Mutations in a minibinder against shikimate kinase

The target was shikimate kinase from Sphingobacteriales bacterium UPWRP_1.

Target sequence: MNQLTNLHPKRIFLIGFMGTGKSTIGRLLAGLLGCKFIDLDTLVEQIAGLSISQIFEQKGEPWFRNTEAECLRQTIQYAEVIVATGGGTPCHNENMRWMNEHGITIFLQTSPRVLAKRLRKAMLHRPLIAGFENKQKLLTYVENKLVERHYYYDQCQITVYCNKREVFSVANELKQLLEKW

Starting binder, 67 residues: KASKKEKEKKFEQGFELFKVLYKNAKSEEEKKEILKKARKFLKKAEKEGVLSPEKVTKLLASLILGV

All structures and binding outcomes here were computed, and none was measured.

Candidate 1. The mutation Lys58Tyr was made in the binder's third helix, and predicted binding was about unchanged. Lysine had rested against the target's Glu70, whereas tyrosine lay against its Gln74 and made a backbone hydrogen bond with it. One contact apparently offset the other, and the parent sequence stayed.

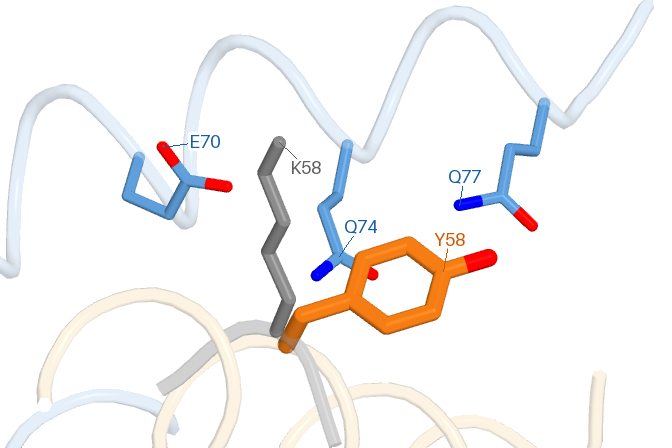
Lys58Tyr near the target's Glu70, Gln74 and Gln77, with the old side chain gray, the new one orange and target residues blue. Here and below, any dashes link polar atoms that lie close in one sampled model; the description keeps to bonds found in a majority of the models.

Candidate 2. The predicted call for Arg39Tyr was a large loss of binding. From the second helix, arginine had hydrogen-bonded to the backbone of the target's Gln46 and Ile47 and touched Gly49. The variant could not be placed reliably on the target. Arginine's long reach and multiple donors suit exposed backbone carbonyls, and a rigid phenol probably could not imitate them.

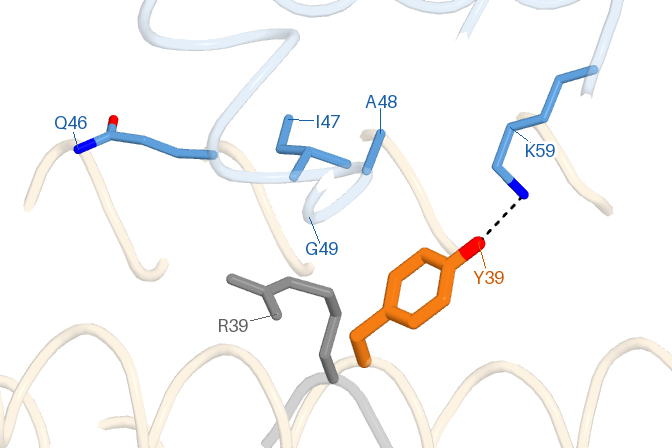
Arg39Tyr beside the target's Gln46, Ile47, Ala48, Gly49 and Lys59.

Candidate 3. With Arg39Gln and Leu60Phe, the binder was modelled as binding far worse, and its position became uncertain. Glutamine is shorter than arginine and uncharged, while phenylalanine added bulk where the third helix met the target's Ile47. Either could have been responsible.

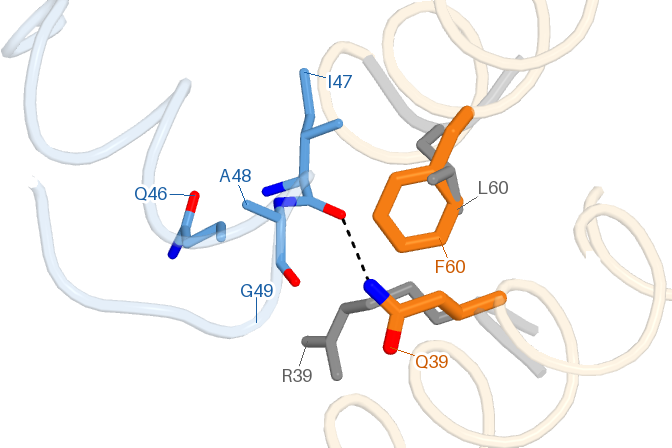
Arg39Gln and Leu60Phe with target residues Gln46 through Gly49.

Candidate 4. Given Leu35Phe and Val67Ile, affinity was expected to fall sharply. Leu35, in the second helix, had leaned on the target's Gln46, and the terminal Val67 on its Gln77 and Tyr78. Both side chains grew, but no dependable complex emerged to show whether either caused crowding.

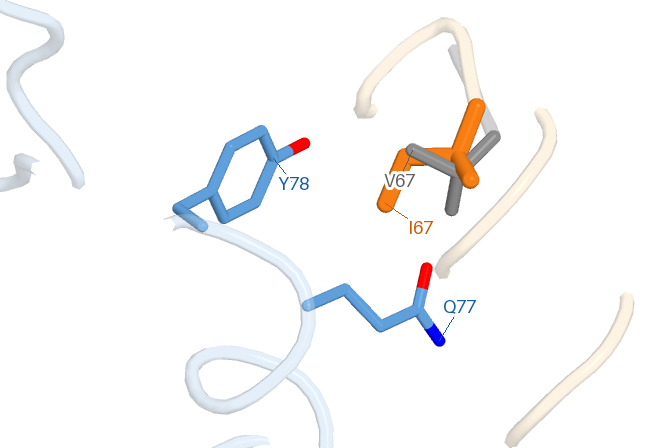
Val67Ile beside the target's Gln77 and Tyr78.

Candidate 5. There was reason to expect that Leu65Phe made binding much weaker. Leu65, late in the third helix, had nestled among the target's Ile38, Leu43 and Tyr78, with a backbone hydrogen bond to Tyr78. The variant had no trustworthy placement. Since phenylalanine is also hydrophobic, this patch probably selected for size and shape.

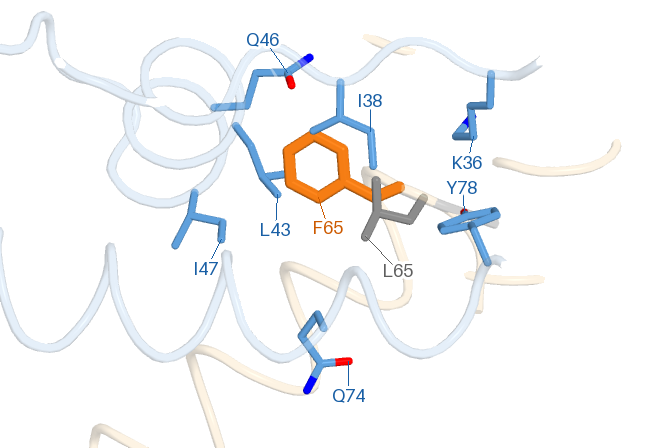
Leu65Phe, laid onto the earlier design's pose, among target residues including Ile38, Leu43 and Tyr78.

Candidate 6. The variant with Leu35Ile and Arg39Lys lost much of its predicted affinity and could not be docked with confidence. Isoleucine moved the branch point of the side chain facing the target's Gln46, and lysine kept arginine's charge without its flat array of donors. Preserving hydrophobicity and charge was apparently not enough.

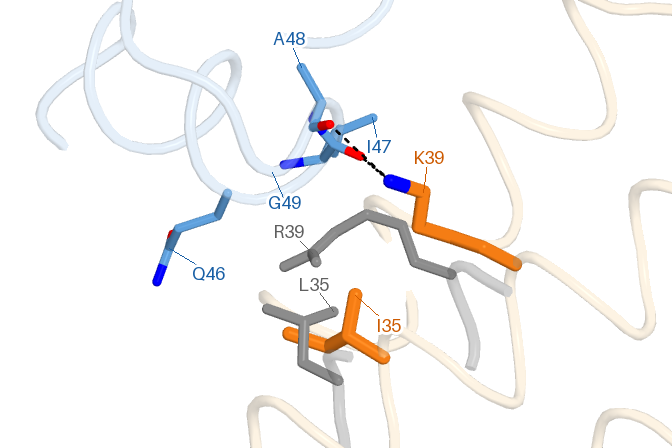
Arg39Lys and Leu35Ile near target residues Gln46 through Gly49.

Candidate 7. Arg39Gln and Lys58Asn were introduced together, and the predicted outcome was a decline. Shorter, neutral amides replaced the side chains that had reached the target's Gln46–Ile47 backbone and Glu70. The resulting complex was too uncertain to apportion the loss. None of the mutations so far was kept.

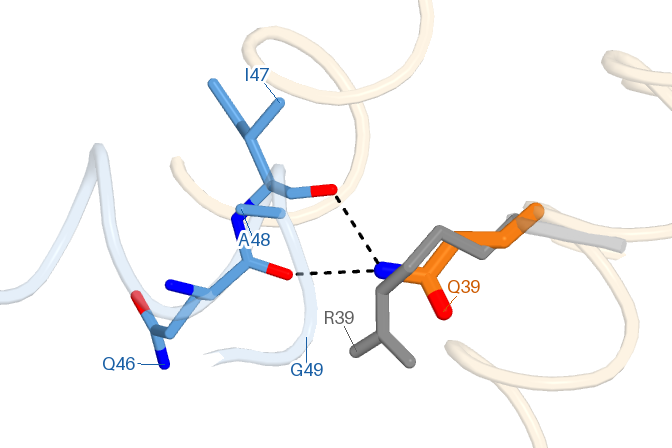
Arg39Gln facing target residues Gln46 through Gly49.

Candidate 8. The predicted call for Thr57Val with Leu63Met, both in the third helix, was a gain. Threonine had touched the target's Glu70, and valine reached Ile47 and Thr67 as well. Exchanging a hydroxyl for a methyl plausibly suited the hydrophobic surface of Ile47. Position 63 had no lasting target contact before or after, though an indirect contribution could not be excluded. Both mutations entered the parent sequence.

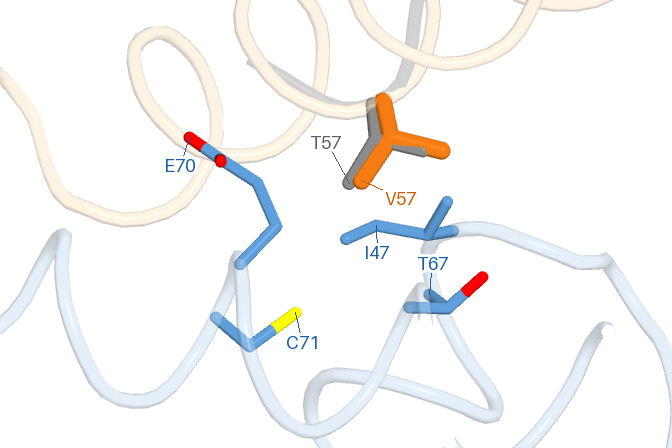
Thr57Val with the target's Ile47, Thr67, Glu70 and Cys71.

Candidate 9. As for Arg39Phe, the binder came out far worse in predicted binding, with no reliable placement. In the new parent sequence, arginine had hydrogen-bonded to the backbone of the target's Gln46 and lain against Ala48 and Gly49. Phenylalanine's ring has no donor, which probably cost the binder that anchor.

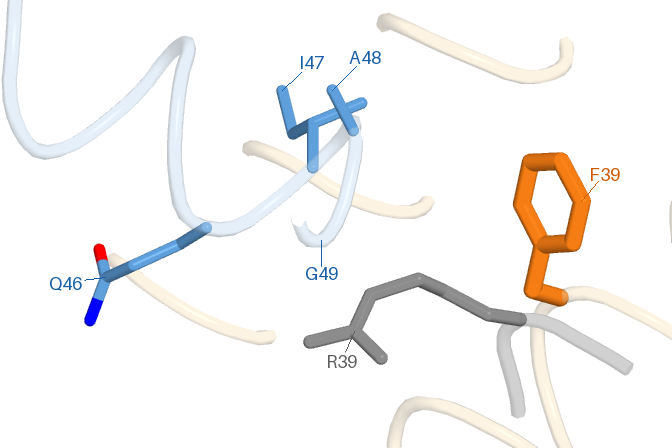
Arg39Phe next to target residues Gln46 through Gly49.

Candidate 10. With Leu17Glu, in the first helix, affinity was expected to increase. Neither residue kept up any contact with the target, so the interface did not explain the result. An effect on the binder's own fold or overall charge was possible. The mutation was carried forward.

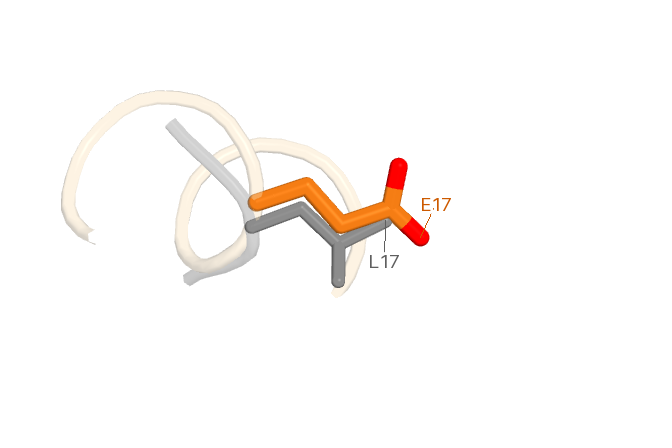
Leu17Glu, with no target residue close enough to be drawn.

Candidate 11. The models suggested that Arg39Phe with Lys58Leu made binding much weaker, and they left the binder's position unresolved. The pair removed the donors facing the target's Gln46 backbone and the positive charge beside its Glu70. Arg39Phe had done comparable harm alone, so little could be learned about Leu58.

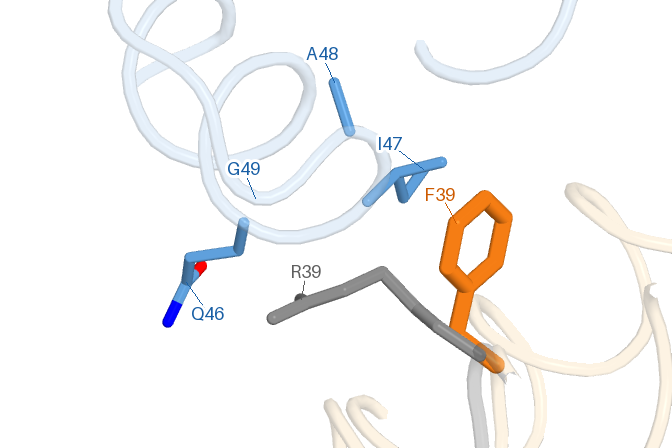
Arg39Phe, laid onto the earlier design's pose, near target residues Gln46 through Gly49.

Candidate 12. The variant with Arg39Lys and Val57Phe suffered a large loss of predicted affinity and gave no credible complex. A ring may have been too big for valine's place against the target's Ile47, Thr67 and Glu70, but the loss of arginine could also have accounted for the result.

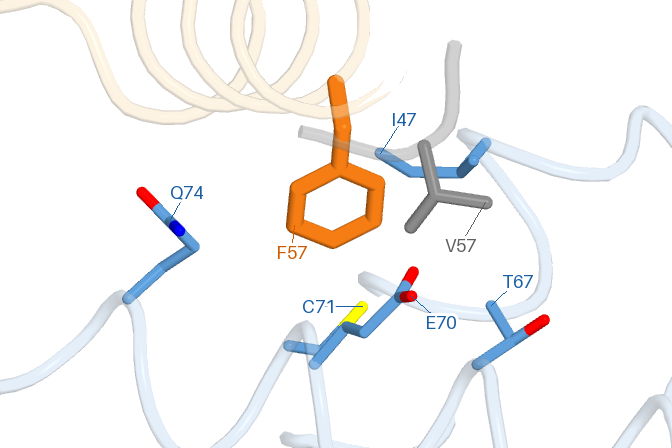
Val57Phe among the target's Ile47, Thr67, Glu70, Cys71 and Gln74.

Candidate 13. Leu35Ile and Leu60Phe were combined, and the predicted outcome was a steep decline. Ile35 only grazed the target's Gln46. Phe60 still met the target's Ile47, but the binder's Val57 and Ile64 lost touch with that residue, and Arg39 left the target's Gly49. The ring may have propped the surfaces apart, although the two mutations were not separated.

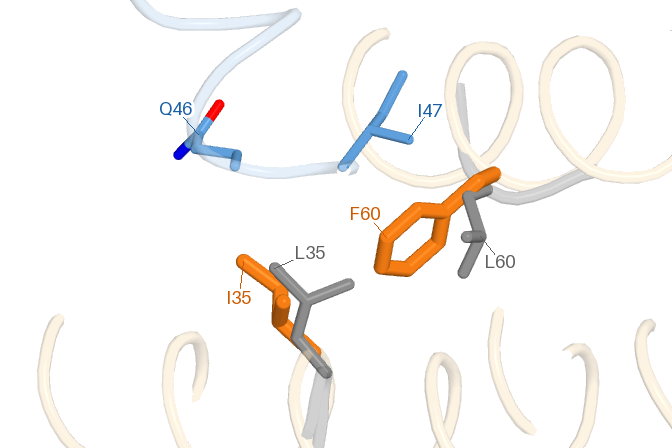
Leu60Phe and Leu35Ile with the target's Gln46 and Ile47.

Candidate 14. The predicted call for Leu35Tyr with Ile64Glu was a large loss, and the binder's placement was unreliable. Ile64, in the third helix, had covered the target's Leu43, Gln46 and Ile47. A carboxylate would be costly to bury on that largely hydrophobic surface, and tyrosine may also have crowded the target's Gln46.

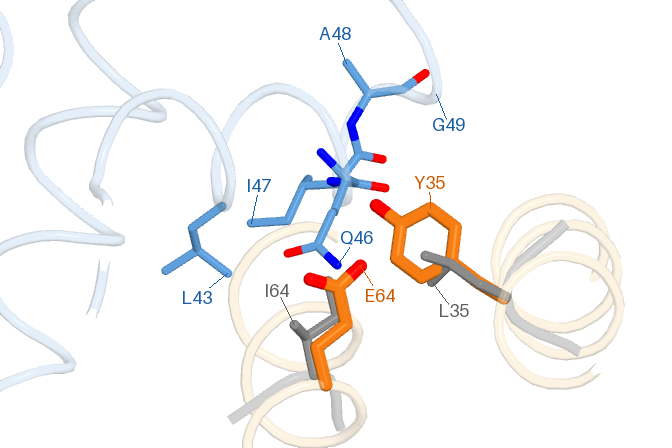
Ile64Glu and Leu35Tyr, laid onto the earlier design's pose, near the target's Leu43, Gln46 and Ile47.

Candidate 15. With Arg39Lys and Leu65Phe, the binder was computed to bind far worse and had no well-defined position. The mutations altered both the link to the target's Gln46 backbone and the fit against its Ile38, Leu43 and Tyr78. Leu65Phe alone had been enough for a loss of this size.

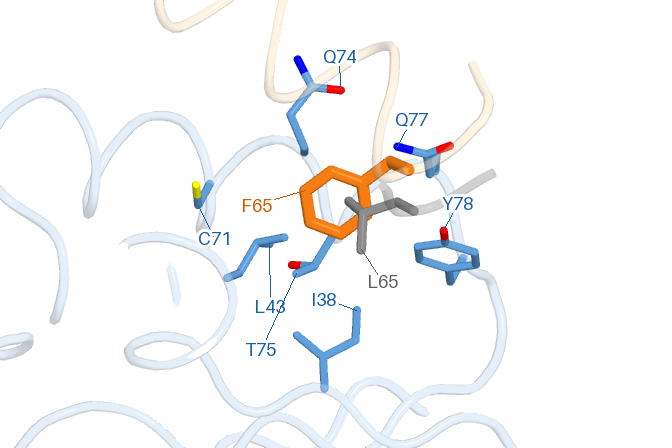
Leu65Phe with target residues including Ile38, Leu43, Gln74 and Tyr78.

Candidate 16. Given Arg39Leu and Val67Ile, affinity was expected to drop steeply. Leucine lacked arginine's hydrogen bond and merely brushed the target's Ile47 and Ala48, while the binder's Val57 also slipped off Ile47. Ile67 kept valine's contacts with the target's Gln77 and Tyr78, making position 39 the likelier cause. Candidates 11 to 16 left the parent sequence unchanged.

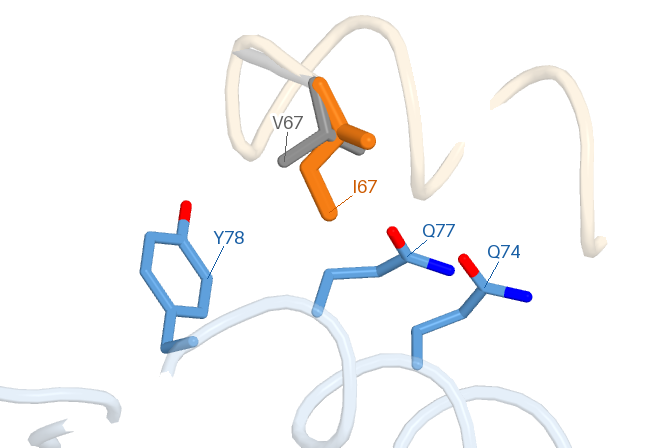
Val67Ile near the target's Gln74, Gln77 and Tyr78.

Candidate 17. There was reason to expect that Ser62Gln with Val67Ile made binding stronger. Serine, in the third helix, had made no persistent target contact, and the longer glutamine just reached the target's Gln74. Ile67 again lay against the target's Gln77 and Tyr78, where its extra carbon may have improved the fit. Neither could be credited alone, and both joined the parent sequence.

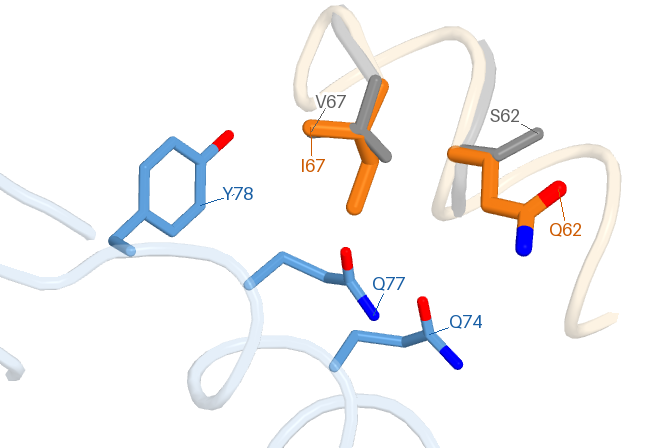
Val67Ile and Ser62Gln with the target's Gln74, Gln77 and Tyr78.

Candidate 18. The variant with Val20Glu and Lys58Ala roughly kept its predicted affinity. Position 20, in the first helix, stayed clear of the target, and alanine still touched the target's Glu70. The binder's Ala61 gained a contact with the target's Gln74, and Gln62 gained a hydrogen bond to it, perhaps compensating for the shortened side chain. The mutations were not retained.

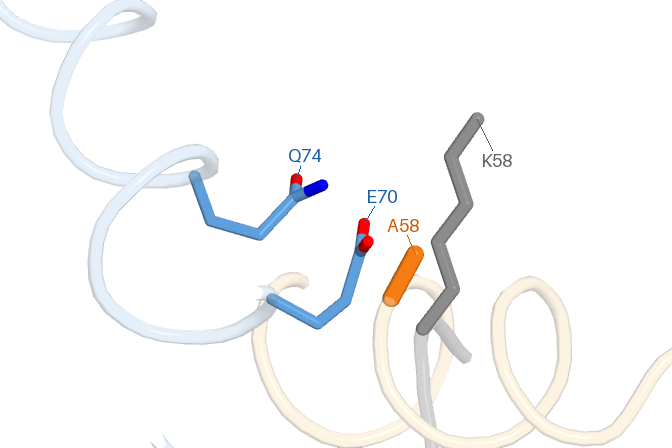
Lys58Ala beside the target's Glu70 and Gln74.

The best design was candidate 17, carrying Leu17Glu, Thr57Val, Ser62Gln, Leu63Met and Val67Ile. It was predicted to bind far better than the starting binder, with a confidently modelled interface, although its Lys43 lay near the like charge of the target's Lys59.

Final sequence: KASKKEKEKKFEQGFEEFKVLYKNAKSEEEKKEILKKARKFLKKAEKEGVLSPEKVVKLLAQMILGI

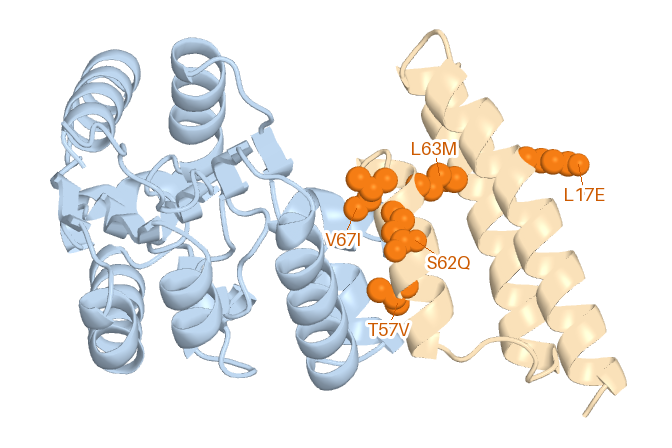
The whole final complex, with the target pale blue, the binder pale orange and side chains that differ from the start as orange spheres.

For this target, the predictions favored arginine at binder position 39, hydrogen-bonded to the target's Gln46 backbone. Every candidate that replaced it fared worse, though only the tyrosine and phenylalanine replacements were tested alone. They also favored aliphatic side chains along the rest of the interface: Leu35 against the target's Gln46, Val57 and Leu60 against Ile47, Ile64 across Leu43 and Ile47, Leu65 among Ile38, Leu43 and Tyr78, and Ile67 against Gln77 and Tyr78.

The predictions argued against phenylalanine at binder position 65. Rings at 35, 57 and 60, isoleucine at 35 and a negative charge at 64 also looked unfavorable, but appeared only in paired mutations. Position 58 tolerated both tyrosine and alanine, and glutamine at 62 offered a polar reach toward the target's Gln74. Glutamate at 17, away from the interface, was favored for reasons the contacts did not reveal.